The antibody Fv covered a mixed surface on a response regulatory domain-containing protein from Geoalkalibacter. A helix bearing both hydrophobic and basic side chains lay under the VH domain, a patch of aliphatic and aromatic residues lay under VL, and an acidic loop ran between them.

The target sequence was: MAKKKILVLDDKHFSRVCSAILEREGFVPVIPESDKFFDTIHRWTDYGLVVASYPIAEKFVEKIQHTGTPVIVLSDFVNHEILESLKQFEICRCLIKPLDFENFIGIVGEMLDDGISIRGGYSLA

The starting Fv was: VH: QVQLVQSGAEVKKPGSSVKVSCKASGYNFRVSPLHWVRQAPGQGLEWMGVIFPYNGDTDYNQRFKGRVTITADESTSTAYMELSSLRSEDTAVYYCARYDYSVYSVGYWGQGTLVTVSS VL: DIVMTQTPLSLSVTPGQPASISCRSSRSLEDFLFITPLHWYLQKPGQSPQLLIYKASNPFIGVPDRFSGSGSGTDFTLKISRVEAEDVGVYYCSQSLDIPSTFGQGTKLEIK

In silico complex, binder last:
């Protein structure tokens, strides 16, 4: 069975470390090299998760929000502006930096396995 | 309480090599990239390279043309930078610096190690 | 390599007066993720560099409110609204978009 891909939308250094950790745990990370990457996605069902830091996640809301793909948003803090931004995603978890990678991996696995089990909302972790 | 403690100053002859250590504490060494930056006397900062201790990956400034080797020992939380074929222009203070995921930049620096290359 | 050019290279400021340092990159630091990997460091006399501003405009923890960063594309500015004696040192801009990361030449700030 083909594993679903994890789209990583973040700074170059973070994306490289995050992808290395995800790969070691048996996940399939994908790091886009340009904005044209989204034109190459023919089936969003190939993707099980998007990981992006705030405010990067917000910049791509229109490309993601109606795909049914879960999103992990990474943030330095939580405030009213960020919470309002998270509501734009159908399925979203917010994690606070600095990232606990053991916890992160657990949440990734949970969200890939559950898919859309978290109905109509977001959660803070 | 992130700390990066570097090895002491060294005096080297041209053509030899130097290996500077950087012992890290107060954070998860394995998952945080570590950078090396040098500063010649009275000059600016020059990036040398980075190591990702998680899998040992490195990137180097091509200006050094393979004279730089960066390694890490997870068991001691220590990174090493070795510069070979030393020249007088390699006289500099060498810094290690930790990449910080919350700022996407190096935020914590070692105290620096002076390497003097003289005949 | 992306060349970072700072102006001025030296600045002498009366305490309490503003200061402004310009940094220009040889090509745009904007990427498709809308990240601007431009950072400002201060190296006080006899010390290691310390991070002041990350991603063009974000103050690092513990950095006083008098420091601010702005700019986009190729043109960036660090401002100090009211210079204090503790602000003496050399200021560097830096880019982390490409390998190698590169720094500006530095701007030495002195109190007159």
């Amino acid at each position: 069975m083909a594993k679903k891909k994890i789209l990583v939308l973040d700074d170059k250094h973070f994306s490289r470390v995050c992808s290395a950790i995800l790969e070691r745990e048996g996940f399939v990370p994908v790091i886009p090299e340009s904005d044209k990457f989204f034109d190459t996605i023919h089936r969003w069902t190939d993707y099980g998760l998007v990981v992006a830091s705030y405010p990067i996640a917000e910049k791509f809301v229109e490309k993601i929000q109606h795909t049914g793909t879960p999103v992990i948003v990474l943030s330095d803090f939580v405030n009213h502006e960020i919470l309002e931004s998270l509501k734009q995603f159908e399925i979203c978890r917010c994690l606070i930096k600095p990232l606990d990678f053991e916890n992160f991996i657990g949440i990734v696995g949970e969200m890939l396995d559950d898919g859309i089990s978290i109905r109509g909302g977001y959660s803070l972790a | 309480q992130v700390q990066l403690v570097q090895s002491g100053a060294e005096v080297k002859k041209p053509g030899s090599s130097v290996k500077v250590s950087c012992k890290a504490s107060g954070y998860n060494f394995r998952v945080s990239p570590l950078h090396w930056v040098r500063q010649a006397p009275g000059q600016g900062l020059e990036w040398m390279g980075v190591i990702f201790p998680y899998n040992g990956d490195t990137d180097y400034n091509q200006r050094f043309k393979g004279r730089v080797t960066i390694t890490a020992d997870e068991s001691t939380s220590t990174a090493y930078m070795e510069l070979s074929s030393l020249r007088s222009e390699d006289t500099a203070v060498y810094y290690c610096a930790r990449y910080d995921y919350s700022v996407y930049s190096v935020g914590y620096w070692g105290q620096g190690t002076l390497v003097t290359v003289s005949s | 390599d992306i060349v970072m050019t700072q102006t001025p290279l030296s600045l002498s400021v009366t305490p309490g007066q503003p200061a402004s340092i310009s940094c220009r990159s040889s090509r745009s630091l904007e990427d498709f993720l809308f990240i601007t990997p431009l950072h400002w460091y201060l190296q006080k006399p006899g010390q290691s560099p310390q991070l002041l501003i990350y991603k063009a405009s974000n103050p690092f923890i513990g950095v006083p409110d008098r420091f601010s960063g702005s700019g986009s594309g190729t043109d960036f500015t660090l401002k100090i609204s009211r210079v204090e004696a503790e602000d003496v040192g050399v200021y560097y801009c830096s880019q982390s978009l490409d390998i190698p990361s590169t720094f500006g030449q530095g701007t030495k700030l002195e109190i007159k």

All structures and outcomes were computed predictions, and none was measured. Binder residues carry the prefix VH or VL, and unprefixed residues belong to the target. Numbering runs sequentially along each chain and follows no antibody scheme. Each mutant was compared with its parent, the best design at that point.

The VH p.Tyr101Arg + VL p.Ile35Phe mutations were predicted to compromise affinity severely. In CDR-H3, the tyrosine had rested against Phe14 and Val17, whereas the arginine reached only Phe14. The new phenylalanine in CDR-L1 kept the isoleucine's partners, Asp11 and Ile56. A charge beside hydrophobic residues or extra bulk in VL could have been responsible, and the parent was retained.

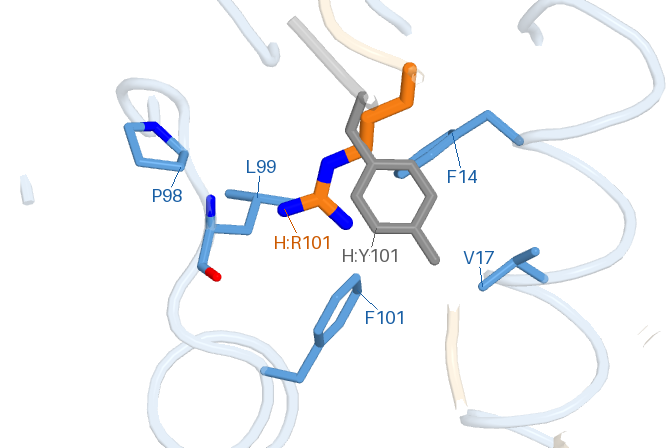
VH p.Tyr101Arg is shown with the old side chain in gray, the new one in orange, and target residues including Phe14 and Val17 in blue. Here and below, any dashes link polar atoms that lie close in one sampled model; a bond that most other predictions lack is treated as absent in the text.

For VH p.Thr58Lys + VL p.Leu33Glu, the predicted binding outlook was strongly negative. The threonine had only grazed Arg16, but the leucine had nestled among Leu9, Asp10, Ile56 and Phe60. The mutant could not be placed reliably on the target, so its contacts were unknown. A carboxylate would plausibly be unwelcome in a largely nonpolar site beside an aspartate, although the lysine may also have contributed.

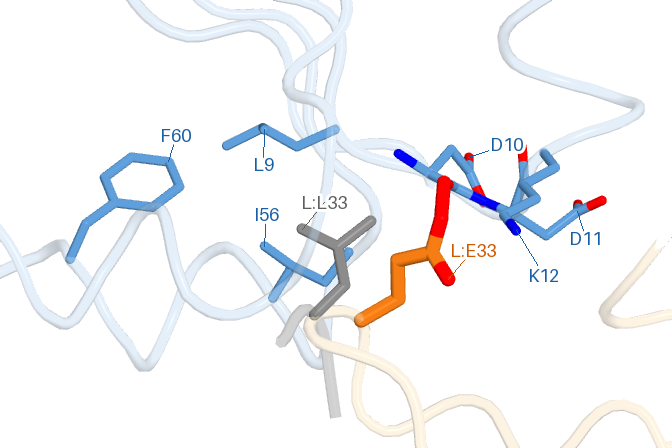
VL p.Leu33Glu is shown with Leu9, Asp10, Ile56 and Phe60.

With VH p.Phe52Arg, predicted affinity went down. The CDR-H2 phenylalanine had lain across His13, Arg16 and Val17. Arginine still touched the latter pair and hydrogen-bonded to His13, but it brought a positive charge close to Arg16, and VH Tyr101 lost contact with Val17. Repulsion and the missing ring probably outweighed the new bond.

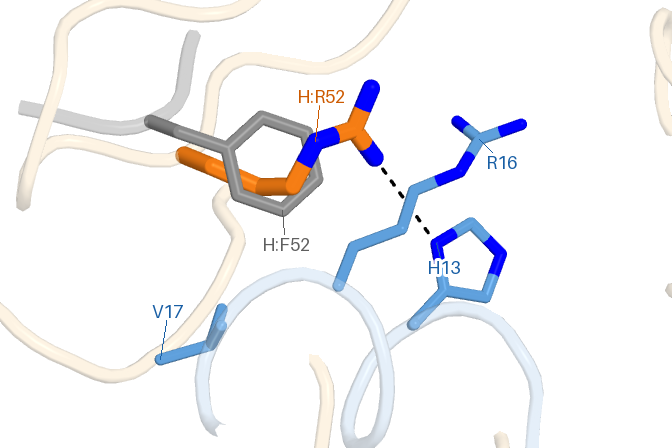
VH p.Phe52Arg appears beside His13, Arg16 and Val17.

VL p.Leu33Trp seemed to diminish modelled affinity. The tryptophan kept Leu9, Ile56 and Phe60, reached Pro32 and hydrogen-bonded to the Asp10 backbone. However, VL Phe32 lost Pro32 and Phe60, and VL Ile35 lost Asp11, suggesting that the large ring made its contacts at its neighbours' expense.

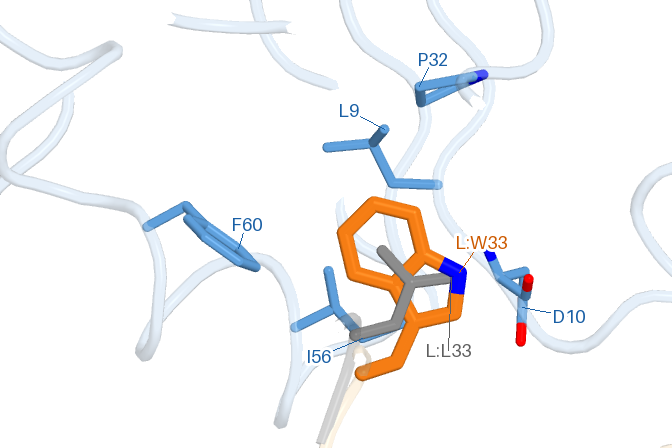
VL p.Leu33Trp is drawn among Leu9, Asp10, Pro32, Ile56 and Phe60.

The VH p.Ser102Thr + VL p.Phe32Ile mutations were predicted to weaken binding. Threonine, like serine, merely brushed Asp76 and Lys97. Isoleucine held Pro32, Ser34 and Asp35 but gave up the phenylalanine's contacts with Glu33 and Phe60, while VL Leu33 gained Phe38. The isoleucine's shorter reach was the likelier cause, though it was not tested alone.

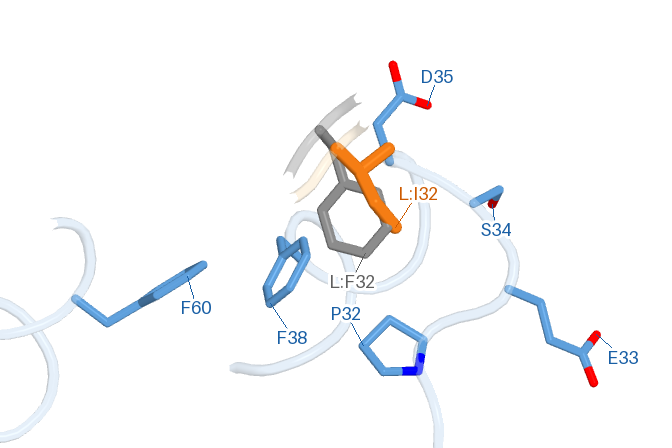
VL p.Phe32Ile is shown with the Pro32 to Asp35 stretch, Phe38 and Phe60.

For VH p.Tyr54Val + VH p.Ser102Val, the computed binding outlook was positive. VH Tyr54 had spanned Ala20, Ile21 and Arg24, and its replacement touched only Ala20, but VH Val31 now met Val17 and VH Asn55 met Ala20. VH Val102 settled against Asp76, while the salt bridge from VH Asp57 to Arg16 was lost. Closer seating on the helix or the added CDR-H3 packing might have explained the gain. Both mutations were carried forward in the new parent.

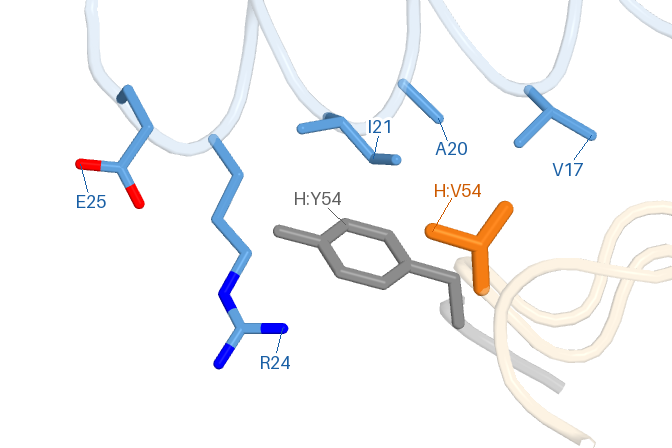
VH p.Tyr54Val appears with Val17, Ala20, Ile21 and Arg24.

With VH p.Tyr104Trp + VL p.Phe32Tyr, predicted affinity fell sharply. VH Tyr104 had hydrogen-bonded to Asp10 and Ser53, whereas tryptophan offered only packing against Asp11 and Ile56. The new VL tyrosine exchanged Glu33 and Phe60 for Phe38, VL Leu33 lost Leu9 and Phe60, and VL Ile35 lost Asp11. Both the missing polar bonds and the loosened CDR-L1 could have mattered.

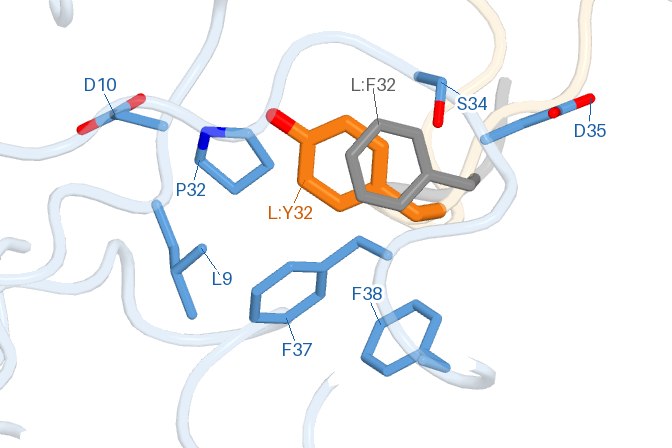
VL p.Phe32Tyr is drawn with Pro32, Ser34, Asp35 and Phe38.

VH p.Val102Arg seemed to leave computed affinity intact. In place of the valine's packing against Asp76, arginine formed a salt bridge with it and leaned on Lys97. The cost of desolvating and ordering a long charged side chain may have cancelled the attraction. The parent kept its valine.

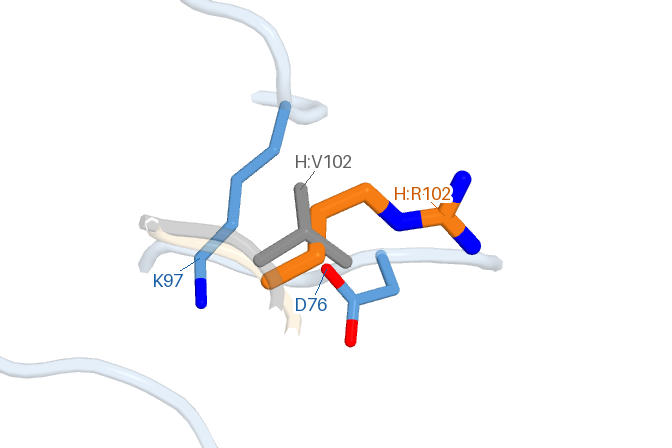
VH p.Val102Arg is shown beside Asp76 and Lys97.

The VH p.Val102Ala + VL p.Phe32Thr mutations were predicted to compromise affinity greatly. Alanine lost Asp76 and found no lasting partner. Threonine retained only Asp35 of the phenylalanine's broad footprint, although its backbone hydrogen-bonded to Lys59. VL Leu33 again lost Leu9 and Phe60, and VL Ile35 lost Asp11, suggesting that the phenylalanine helped to seat its whole loop. The share owed to each mutation remained unresolved.

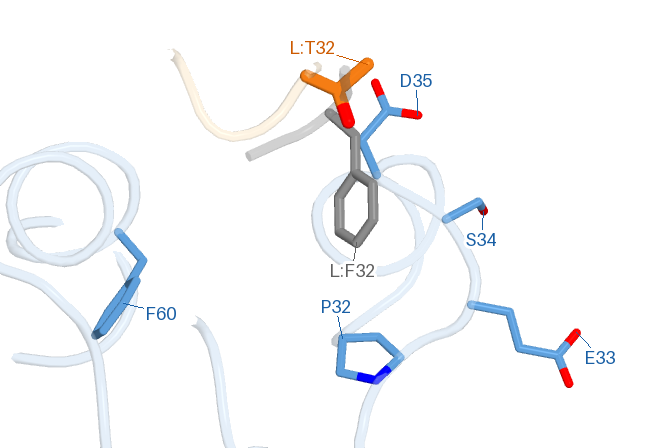
VL p.Phe32Thr appears with Pro32, Glu33, Ser34, Asp35 and Phe60.

For VH p.Tyr101Glu, the predicted binding outlook was favourable. In this parent the tyrosine had touched only Phe14. Glutamate kept that contact, lay along Lys97 and Pro98, hydrogen-bonded to the Leu99 backbone and used its own backbone to bond with Lys97. VH Tyr99 also gained packing against Phe14 and a hydrogen bond to that residue's backbone.

A carboxylate is a good acceptor for a backbone amide, and this anchoring to the target loop apparently outweighed the contacts lost between VH Val31 and Val17, VH His35 and His13, and VL Ile35 and Asp11. The mutant became the parent.

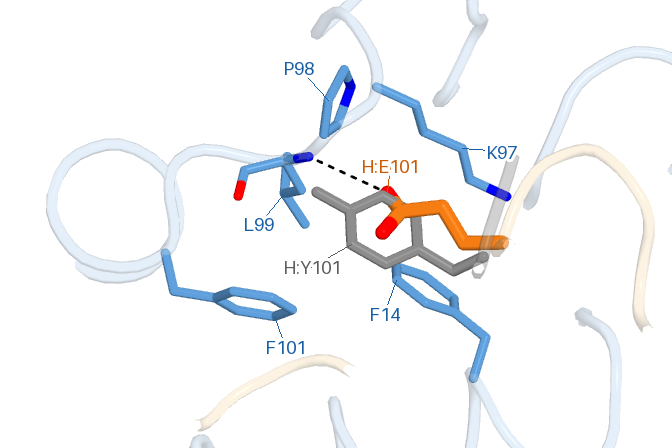
VH p.Tyr101Glu is drawn with Phe14, Lys97, Pro98 and Leu99.

With VH p.Asn55Trp, modelled affinity dropped steeply. Asparagine had touched Ala20, and tryptophan spread further onto Arg16 and Val17, while VH Val54 lost a contact with Ile21 that was present in the parent. Crowding of CDR-H2 was possible, but the contacts did not explain so large a decline.

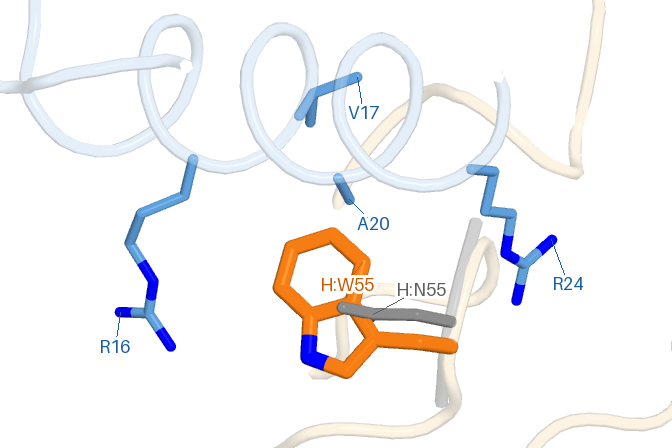
VH p.Asn55Trp is shown with Arg16, Val17, Ala20 and Arg24.

VH p.Tyr104Leu appeared to reduce predicted affinity. Leucine preserved the packing against Asp11, which VL Ile35 also regained, but it could not replace the tyrosine's hydrogen bond to Asp10. The earlier tryptophan had lacked that bond too, pointing to a role for the phenolic hydroxyl at this acidic loop.

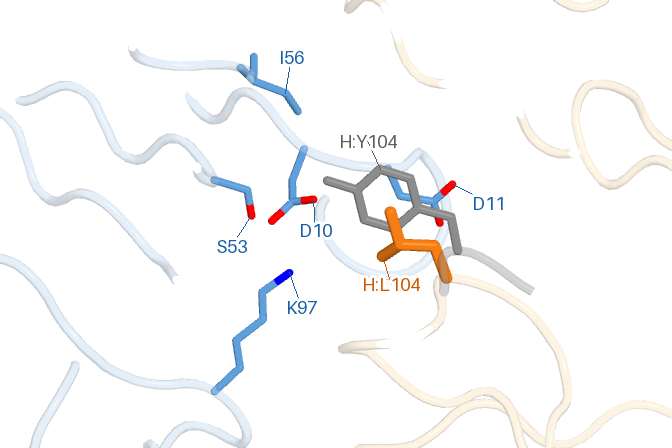
VH p.Tyr104Leu appears near Asp10, Asp11 and Ser53.

The VH p.Phe52Asn + VL p.Phe32Gln mutations were predicted to impair binding severely. The VH ring had covered His13, Arg16 and Val17, and the VL ring had covered Pro32 through Asp35 along with Phe38. No dependable arrangement of the complex emerged with amides in their place. Losing broad aromatic surfaces from both chains was a reasonable explanation, but there were no new contacts to check it against.

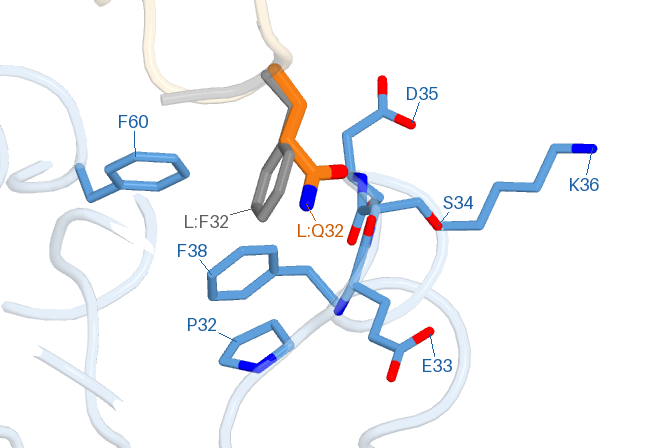
VL p.Phe32Gln, laid onto the parent's pose, is shown with Pro32 through Lys36, Phe38 and Phe60.

For VH p.Glu101Trp, the computed binding outlook was negative. Tryptophan lay against Phe14 and Val17, much as the original tyrosine had, and abandoned Lys97, Pro98 and Leu99. VH Tyr99 lost its hold on Phe14 and its packing against Asp11. New contacts from VL Phe32 to Phe60 and from VL Ile35 to Asp11 did not compensate, so hydrogen bonding to the loop seemed worth more here than hydrophobic area.

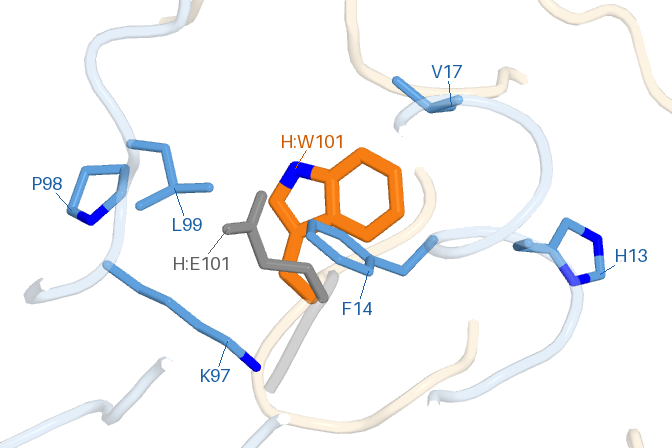
VH p.Glu101Trp is drawn with Phe14, Val17, Lys97, Pro98 and Leu99.

With VH p.Asp57Glu + VH p.Tyr99Pro, predicted affinity went far down. The longer acid turned a glancing contact with Arg16 into a salt bridge. Proline, however, kept none of the tyrosine's interactions with Asp11, His13 and Phe14, and VH Glu101 came away from Phe14 and Lys97. Despite some new packing elsewhere, the missing ring and a constrained CDR-H3 backbone probably dominated, although neither mutation was isolated.

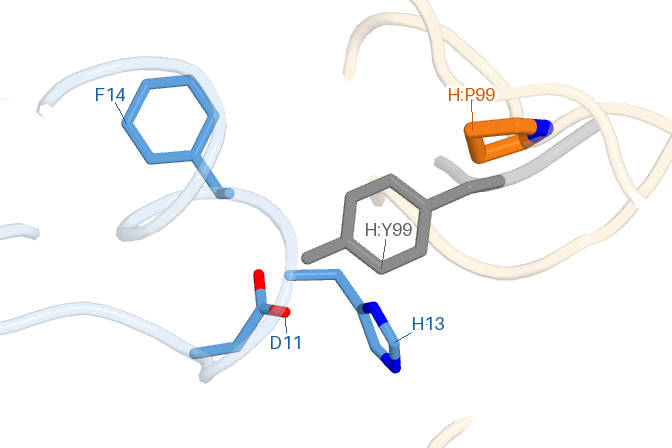
VH p.Tyr99Pro is shown beside Asp11, His13 and Phe14.

VH p.Phe52Leu seemed to lower modelled affinity. Leucine reached Val17 but not His13 or Arg16. Among other shifts, VH Val54 and VH Asn55 left Ala20, and the valine met Arg24. As with arginine, the result suggested that a flat, uncharged ring fitted this part of the helix better, and here hydrophobicity alone was not enough.

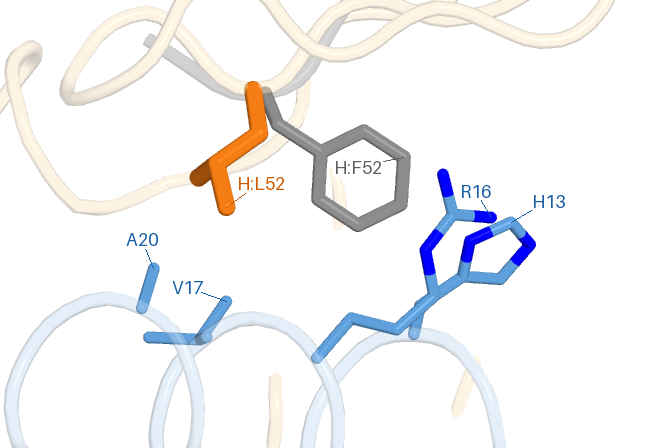
VH p.Phe52Leu appears with His13, Arg16, Val17 and Ala20.

The VL p.Phe34Arg mutation was predicted to spare affinity. The phenylalanine's packing against Lys59 and Phe60 gave way to a positive charge near Lys59, and both VL Leu33 and VL Ile35 lost Ile56. Meanwhile VH Tyr104 recovered its hydrogen bond to Ser53 and VL Phe32 regained Phe60, which may have balanced the losses. The mutation was not carried forward.

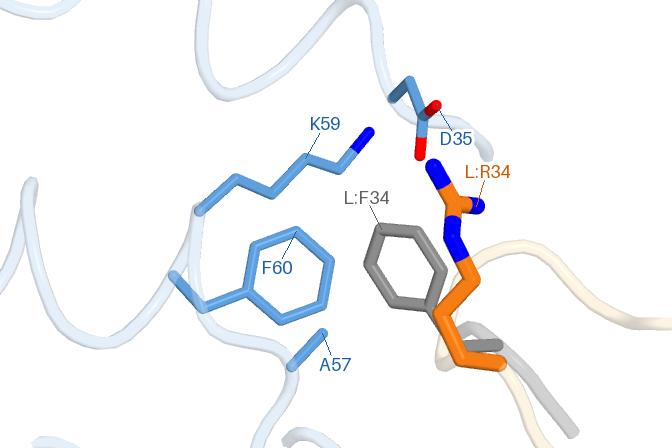
VL p.Phe34Arg is drawn with Asp35, Ala57, Lys59 and Phe60.

The best design overall carried VH p.Tyr54Val + VH p.Tyr101Glu + VH p.Ser102Val, with VL unchanged. Its interface was modelled with confidence, and its predicted binding was far better than that of the starting Fv.

Its sequence was: VH: QVQLVQSGAEVKKPGSSVKVSCKASGYNFRVSPLHWVRQAPGQGLEWMGVIFPVNGDTDYNQRFKGRVTITADESTSTAYMELSSLRSEDTAVYYCARYDEVVYSVGYWGQGTLVTVSS VL: DIVMTQTPLSLSVTPGQPASISCRSSRSLEDFLFITPLHWYLQKPGQSPQLLIYKASNPFIGVPDRFSGSGSGTDFTLKISRVEAEDVGVYYCSQSLDIPSTFGQGTKLEIK

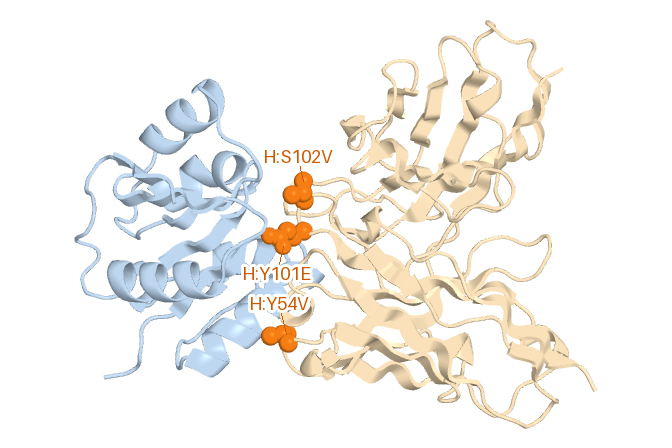
The final complex is shown with the target in pale blue, the binder in pale orange, and the side chains that differ from the start as orange spheres.

The predictions favoured a binder whose CDR-H3 combined packing with well-placed hydrogen bonds: tyrosine at VH 99 against Asp11, His13 and Phe14, glutamate at VH 101 along Lys97 to Leu99, and tyrosine at VH 104 bonded to Asp10. On the helix they favoured phenylalanine at VH 52, beside an untested salt bridge from VH Asp59 to Arg16. Valines at VH 54 and VH 102 were favoured as a pair. In CDR-L1, leucine at VL 33 suited the patch formed by Leu9, Ile56 and Phe60, and phenylalanine seemed preferred at VL 32, though that position was never changed alone.

Arginine was tolerated at VH 102 and VL 34 without predicted gain. The changes to avoid were tryptophan at VH 55, VH 101 or VL 33, a positive charge at VH 52 beside Arg16, and removal of the hydrogen-bonding tyrosines at VH 99 and VH 104. On this surface, the predictions tended to reward a side chain that fitted alongside its neighbours over one that simply touched more of the target.